Biochemist: How does a binder grip a helical surface where greasy side chains lie among acids and amides? That is the problem posed by the putative lactose-specific phosphotransferase enzyme IIA component from Olsenella.

Target: MDEESVQTSFEIIAMSGEARSKAYEALGSAKEGDFEVASSLLGEAQSALDKAHNIQTSLITRAARGESMTLDILLVHSQDHLMTSILALELIQELMELYRLRAEDRKETA

Starting minibinder: SPEVRAVLDRIDAKIDKNEADNKLNAQMLRKLVEASSGGGGLSEEQKALLLSFIDLLEASNQNTFAILKVVVKRLREEQ

Structure prediction before any mutation:
Amino acid sequence: MDEESVQTSFEIIAMSGEARSKAYEALGSAKEGDFEVASSLLGEAQSALDKAHNIQTSLITRAARGESMTLDILLVHSQDHLMTSILALELIQELMELYRLRAEDRKETA
Amino acid sequence: SPEVRAVLDRIDAKIDKNEADNKLNAQMLRKLVEASSGGGGLSEEQKALLLSFIDLLEASNQNTFAILKVVVKRLREEQ
């Protein structure tokens, strides 16, 4: 496993983790009715995921060109982290909408 | 409610998209592992290990998608 491959894999893991952390904070804010804060935090989460996705795209492009790259368990694990973080953000986005709808219902009945 | 139903429909679509993307990602990783077996890339033992790990992660993720689909189905039945 070369040093560049290890650094790249950890960067994907770190950005994916940052994205999940921000997304959970966004969901917490939505539960409290702070939907503007929630949207801002989800935007930050998406930005972190975009960075991880760009790194993945670069890896795929280099592999398609036949450039030297180390395939190991750490790289495969990083791809799984990315994919699961994408799902988490997409589901949290929809959960936030459910909380928004509930808040709208409470306003209409108040 | 129509709005909650729309959210559930979008969740179903997102689960399906992520399931498809997960399969494509696993296929891509397998192709990369197969392409790296010559000329000082991966040993046959390392290749087998990586392919087994890719298979394990894909199976685990498929179980997650199946559970999520069951949860969504039950939420729909409560509507």

Structural biologist: It must cover the hydrocarbon without stranding the polar groups, here using two helices. Every structure and outcome we discuss is computed, and none is measured.

Biochemist: Each step alters the parent sequence, meaning the best binder so far. Is the N61Q variant predicted to bind more strongly?

Structural biologist: No, more weakly. On the binder's second helix, either amide hydrogen-bonds to target D80. The longer glutamine may fit less comfortably, but the contacts don't explain the loss.

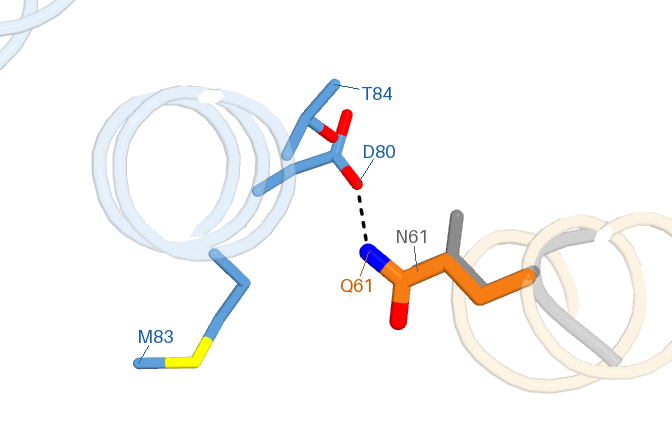
N61Q beside target D80, M83 and T84, with the old side chain gray, the new one orange and target residues blue. Dashes in these pictures mark polar contacts in a single prediction; a bond that most other predictions lack is treated as absent in the text.

Biochemist: Would L29A, L57I and F65Y together leave predicted binding unaffected?

Structural biologist: No, it would drop. Shrinking first-helix L29 gives up target Q79, while I57 and Y65 still meet target D80 and L87. Binder N18 trades its hydrogen bond with target E90 for one to the M83 backbone. No single change can be blamed.

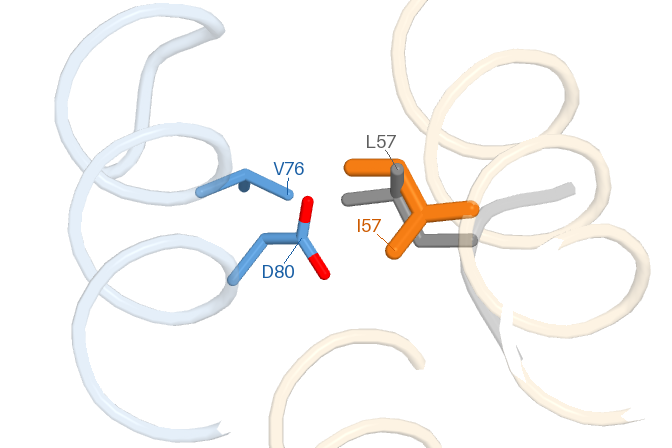
L57I with target V76 and D80.

Biochemist: True or false: with L68Y, the binder is expected to bind less well than its parent.

Structural biologist: True, far less well. Second-helix L68 rests against target L91. Tyrosine reaches L87 too, but binder N18 loses its hydrogen bond to target E90. A bulky, polar-tipped ring probably suits this leucine patch poorly.

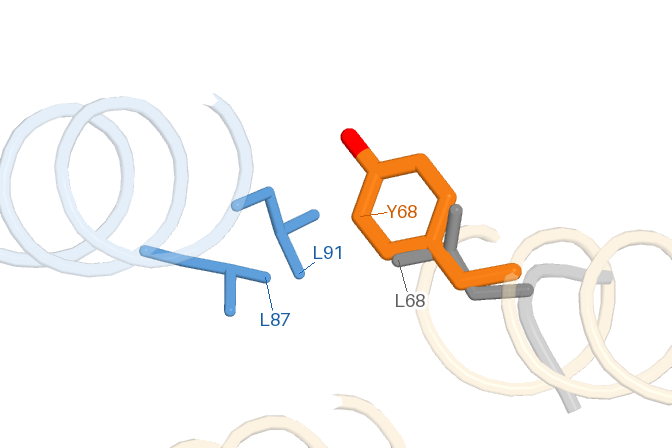
L68Y with target L87 and L91.

Biochemist: Do E3Q, I11V and L68V make a stronger predicted binder?

Structural biologist: No, a weaker one. They keep their respective target partners, L101, E94 and L91, but binder L32 and L42 lose contacts elsewhere. The smaller valines may fill the interface less well.

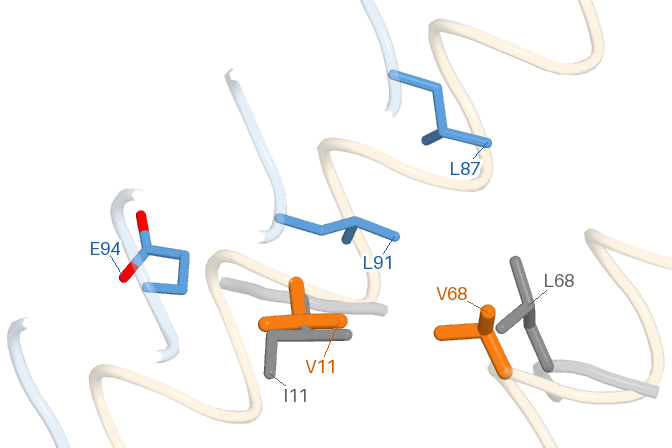
I11V and L68V with target L87, L91 and E94.

Biochemist: Is modelled binding unaffected by K14V, D21V and L29H, all on the first helix?

Structural biologist: Yes, essentially. V14 gives up lysine's salt bridge to target E94 and hydrogen bond to Q93, while binder K17 pairs with target E90. H29 adds a hydrogen bond to target Q79, and position 21 still only grazes target M83. Gains and losses may cancel; the parent stays.

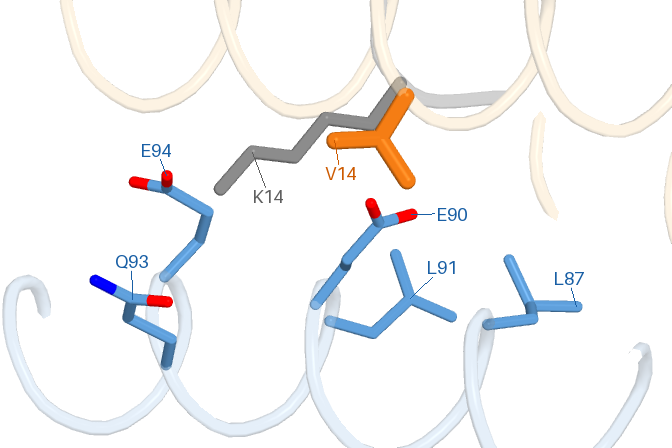
K14V with target E90, L91, Q93 and E94.

Biochemist: True or false: N25L, V33A and G38E lower the predicted affinity.

Structural biologist: False; it rises, and this becomes the parent sequence. On the first helix, position 25 trades a hydrogen bond to target Q56 for nonpolar contact with Q79, still touching M83. A33 hardly meets the target and E38 has no steady partner, but binder S36 gains hydrogen bonds to the backbone of target M69 and L71. Leucine plausibly suits the methionine, though the changes share the credit.

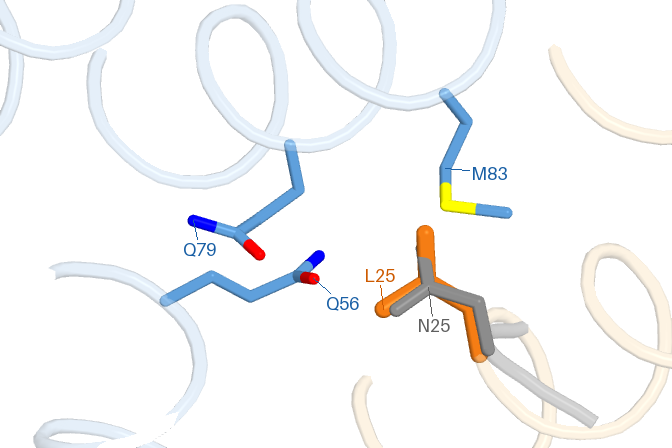
N25L with target Q56, Q79 and M83.

Biochemist: Is L57I alone a stronger binder in the model?

Structural biologist: No, it binds about as well, so it isn't kept. Both isomers lie against target D80, and the branching seems unimportant.

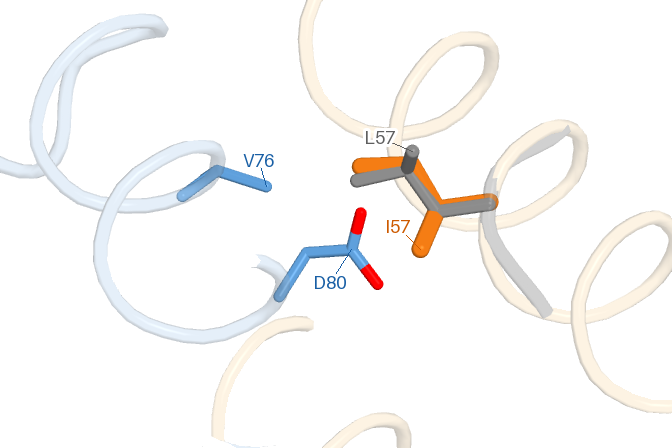
L57I with target V76 and D80.

Biochemist: Would G41L leave computed binding unaffected?

Structural biologist: Yes, essentially. This binder loop position goes from brushing target T70 to resting on M69, but binder S36 loses its hydrogen bond to target L71, perhaps offsetting the gain.

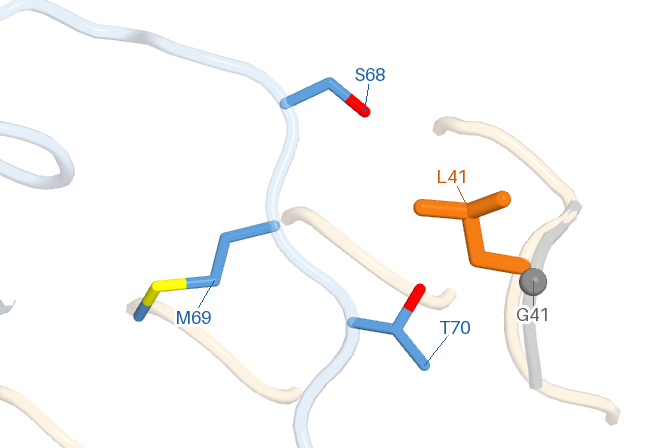
G41L with target S68, M69 and T70.

Biochemist: True or false: with L29Y, A33M and L57Y, predicted binding falls below the parent's.

Structural biologist: True, far below. Y29 and M33 both press against target L71, and Y57 stays on D80. Meanwhile binder S36 and L50 lose their hold on target L71, and binder M28 leaves target I60. That suggests crowding from the combined bulk.

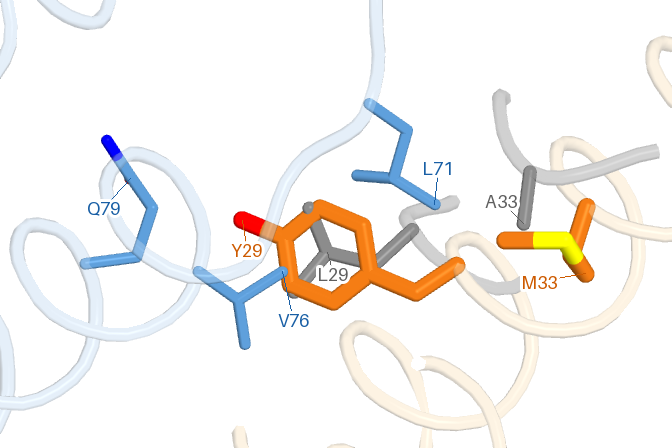
L29Y and A33M with target L71, V76 and Q79.

Biochemist: Is the A35R variant predicted to be stronger?

Structural biologist: No, about the same. Near the first helix's end, alanine has no steady partner, whereas arginine hydrogen-bonds to the backbone of target A63. Such a peripheral bond may gain little over one to water.

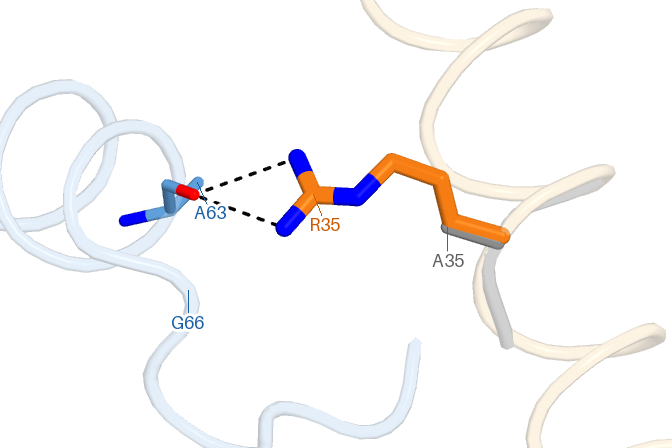
A35R with target A63 and G66.

Biochemist: Would D21Y, M28F and L57I leave the expected affinity unchanged?

Structural biologist: No, it would rise, and all three enter the parent sequence. D21 only skims target M83, but tyrosine covers M83 and I86 and hydrogen-bonds to Q56. F28 keeps target I60 and adds A63, while I57 stays against D80. Since L57I was neutral earlier, the first-helix rings probably supply the gain by covering hydrophobic surface.

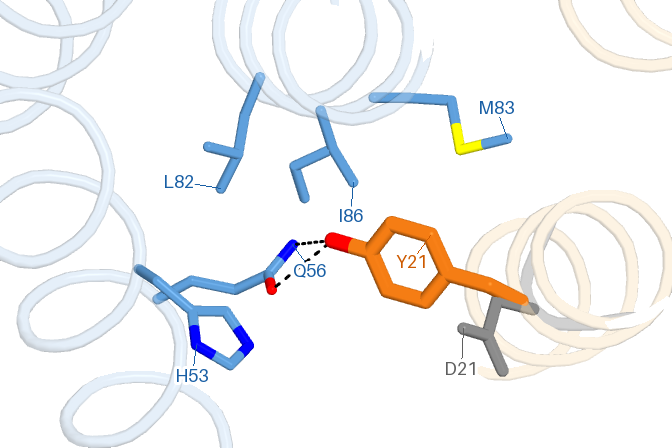
D21Y with target Q56, M83 and I86.

Biochemist: True or false: on this parent, G41L weakens modelled binding.

Structural biologist: False; it binds just as well. Leucine now settles against target T70, which glycine only brushes, but binder S36 loses that same contact. It looks like an even exchange, and glycine stays.

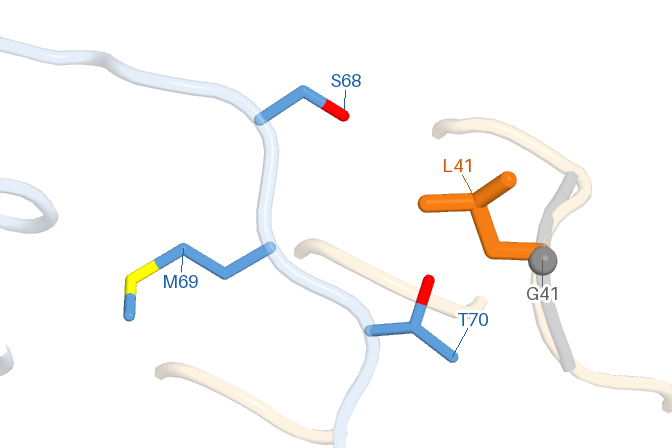
G41L with target S68, M69 and T70.

Biochemist: Does S60R give a stronger predicted binder?

Structural biologist: Yes, stronger, and it is carried forward. Second-helix S60 has no lasting target contact, whereas the long, positive arginine forms a salt bridge with target D80. Binder N61 loses its hydrogen bond to that acid, and binder K14 gains one to the target E90 backbone. A charged partner appears to serve D80 better than the amide alone.

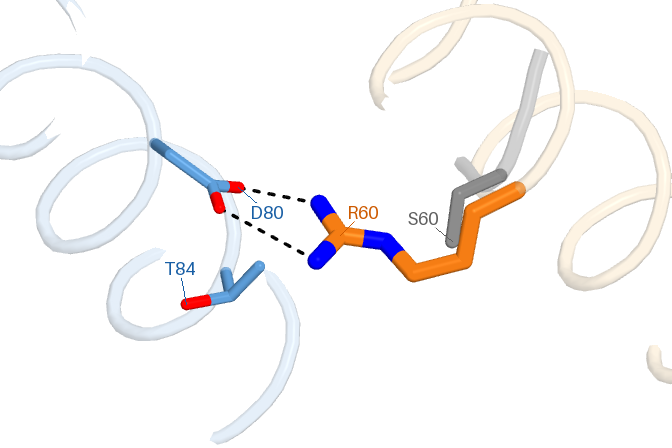
S60R with target D80 and T84.

Biochemist: Is it true that F53L leaves computed binding unaffected?

Structural biologist: Yes, essentially. On the second helix, leucine covers target I73 and V76 as phenylalanine does, so a ring seems unnecessary.

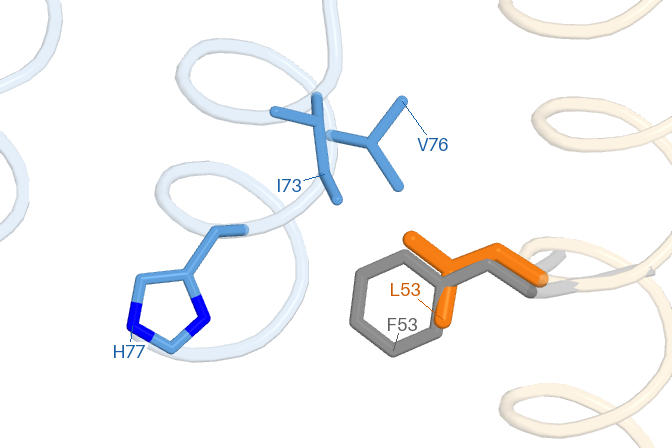
F53L with target I73, V76 and H77.

Biochemist: True or false: F53W is expected to bind less well than the parent.

Structural biologist: False; it binds just as well. Tryptophan meets the same target I73 and V76, suggesting this patch accepts hydrophobic side chains of several sizes. F53 stays.

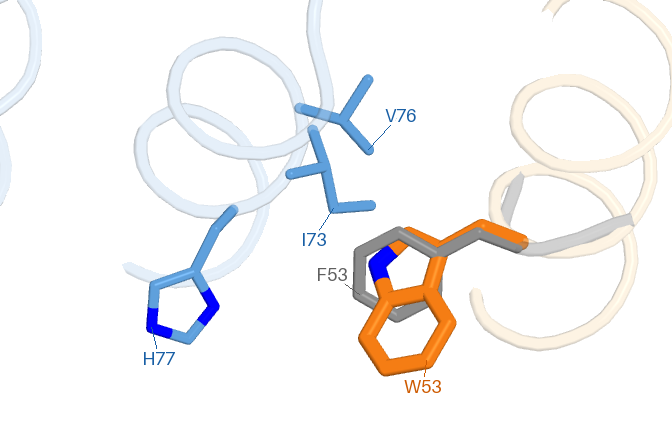
F53W with target I73, V76 and H77.

Biochemist: Are V7L, L25F and F53L together predicted to bind more strongly?

Structural biologist: No, more weakly. L7 keeps target E94, E97 and L98, and L53 keeps I73 and V76. F25 adds target L82 to M83, but binder Y21 loses its hydrogen bond to target Q56, and binder F28 loses target A63. F53L alone is neutral, so F25 may be jostling its neighbours, though V7L can't be excluded.

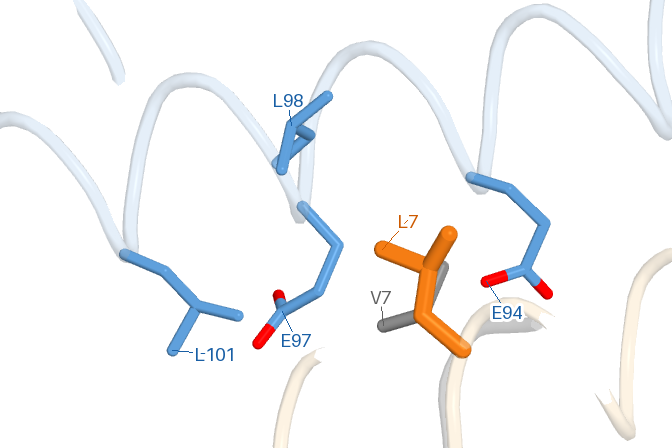
V7L with target E94, E97, L98 and L101.

Biochemist: Would L29E leave predicted binding unaffected?

Structural biologist: No, it would drop sharply. Binder L29 lies against target Q79, but with glutamate the complex cannot be placed reliably, so its contacts are unknown. Burying a charge near target L71 may be costly, given that histidine was tolerated there alongside other changes.

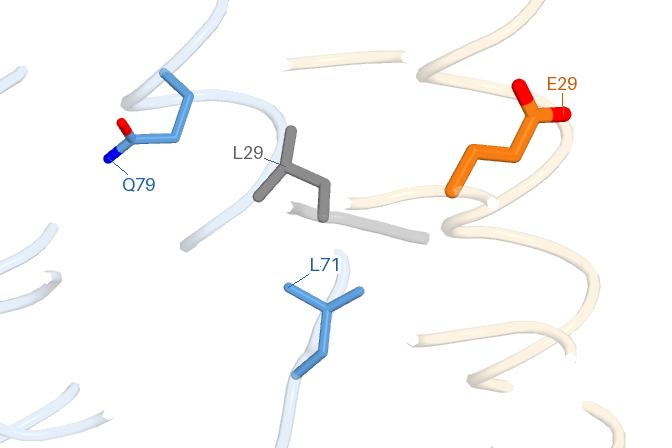
L29E laid onto the earlier design's pose, with target L71 and Q79.

Biochemist: Which design comes out best overall?

Structural biologist: The one carrying D21Y, N25L, M28F, V33A, G38E, L57I and S60R. It is predicted to bind far better than the start, with a confidently modelled interface.

Final sequence: SPEVRAVLDRIDAKIDKNEAYNKLLAQFLRKLAEASSEGGGLSEEQKALLLSFIDLIEARNQNTFAILKVVVKRLREEQ

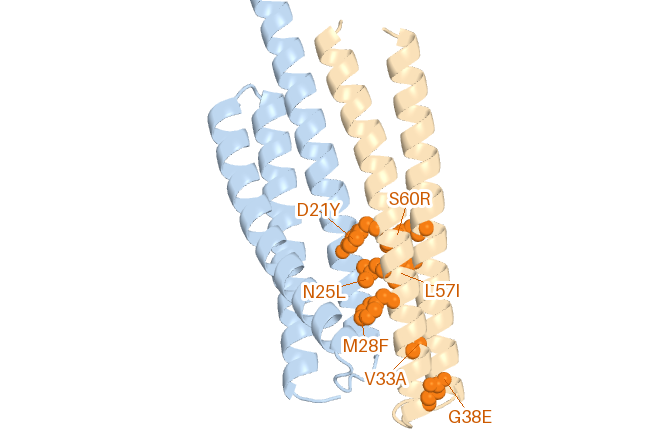
The final complex, with the target pale blue, the binder pale orange and side chains that differ from the start as orange spheres.

Biochemist: So what does this target want from a binder?

Structural biologist: The predictions favor hydrophobic cover with well-placed polar partners. On the first helix, that means Y21 and L25 over target M83, with the tyrosine also reaching Q56, and F28 over target I60 and A63, though these arrived in groups. On the second, they favor arginine at 60 for target D80, asparagine over glutamine at 61, leucine at 68 against target L91, and a hydrophobic residue at 53, where size matters little.

The best model also pairs binder R10 and K14 with target E94, binder N18 with target E90, and binder S36 with the target's loop backbone. The predictions argue against glutamate at 29, tyrosine at 68, and combined bulk at 29, 33 and 57, while extra contacts from 35 or 41 bring no clear gain.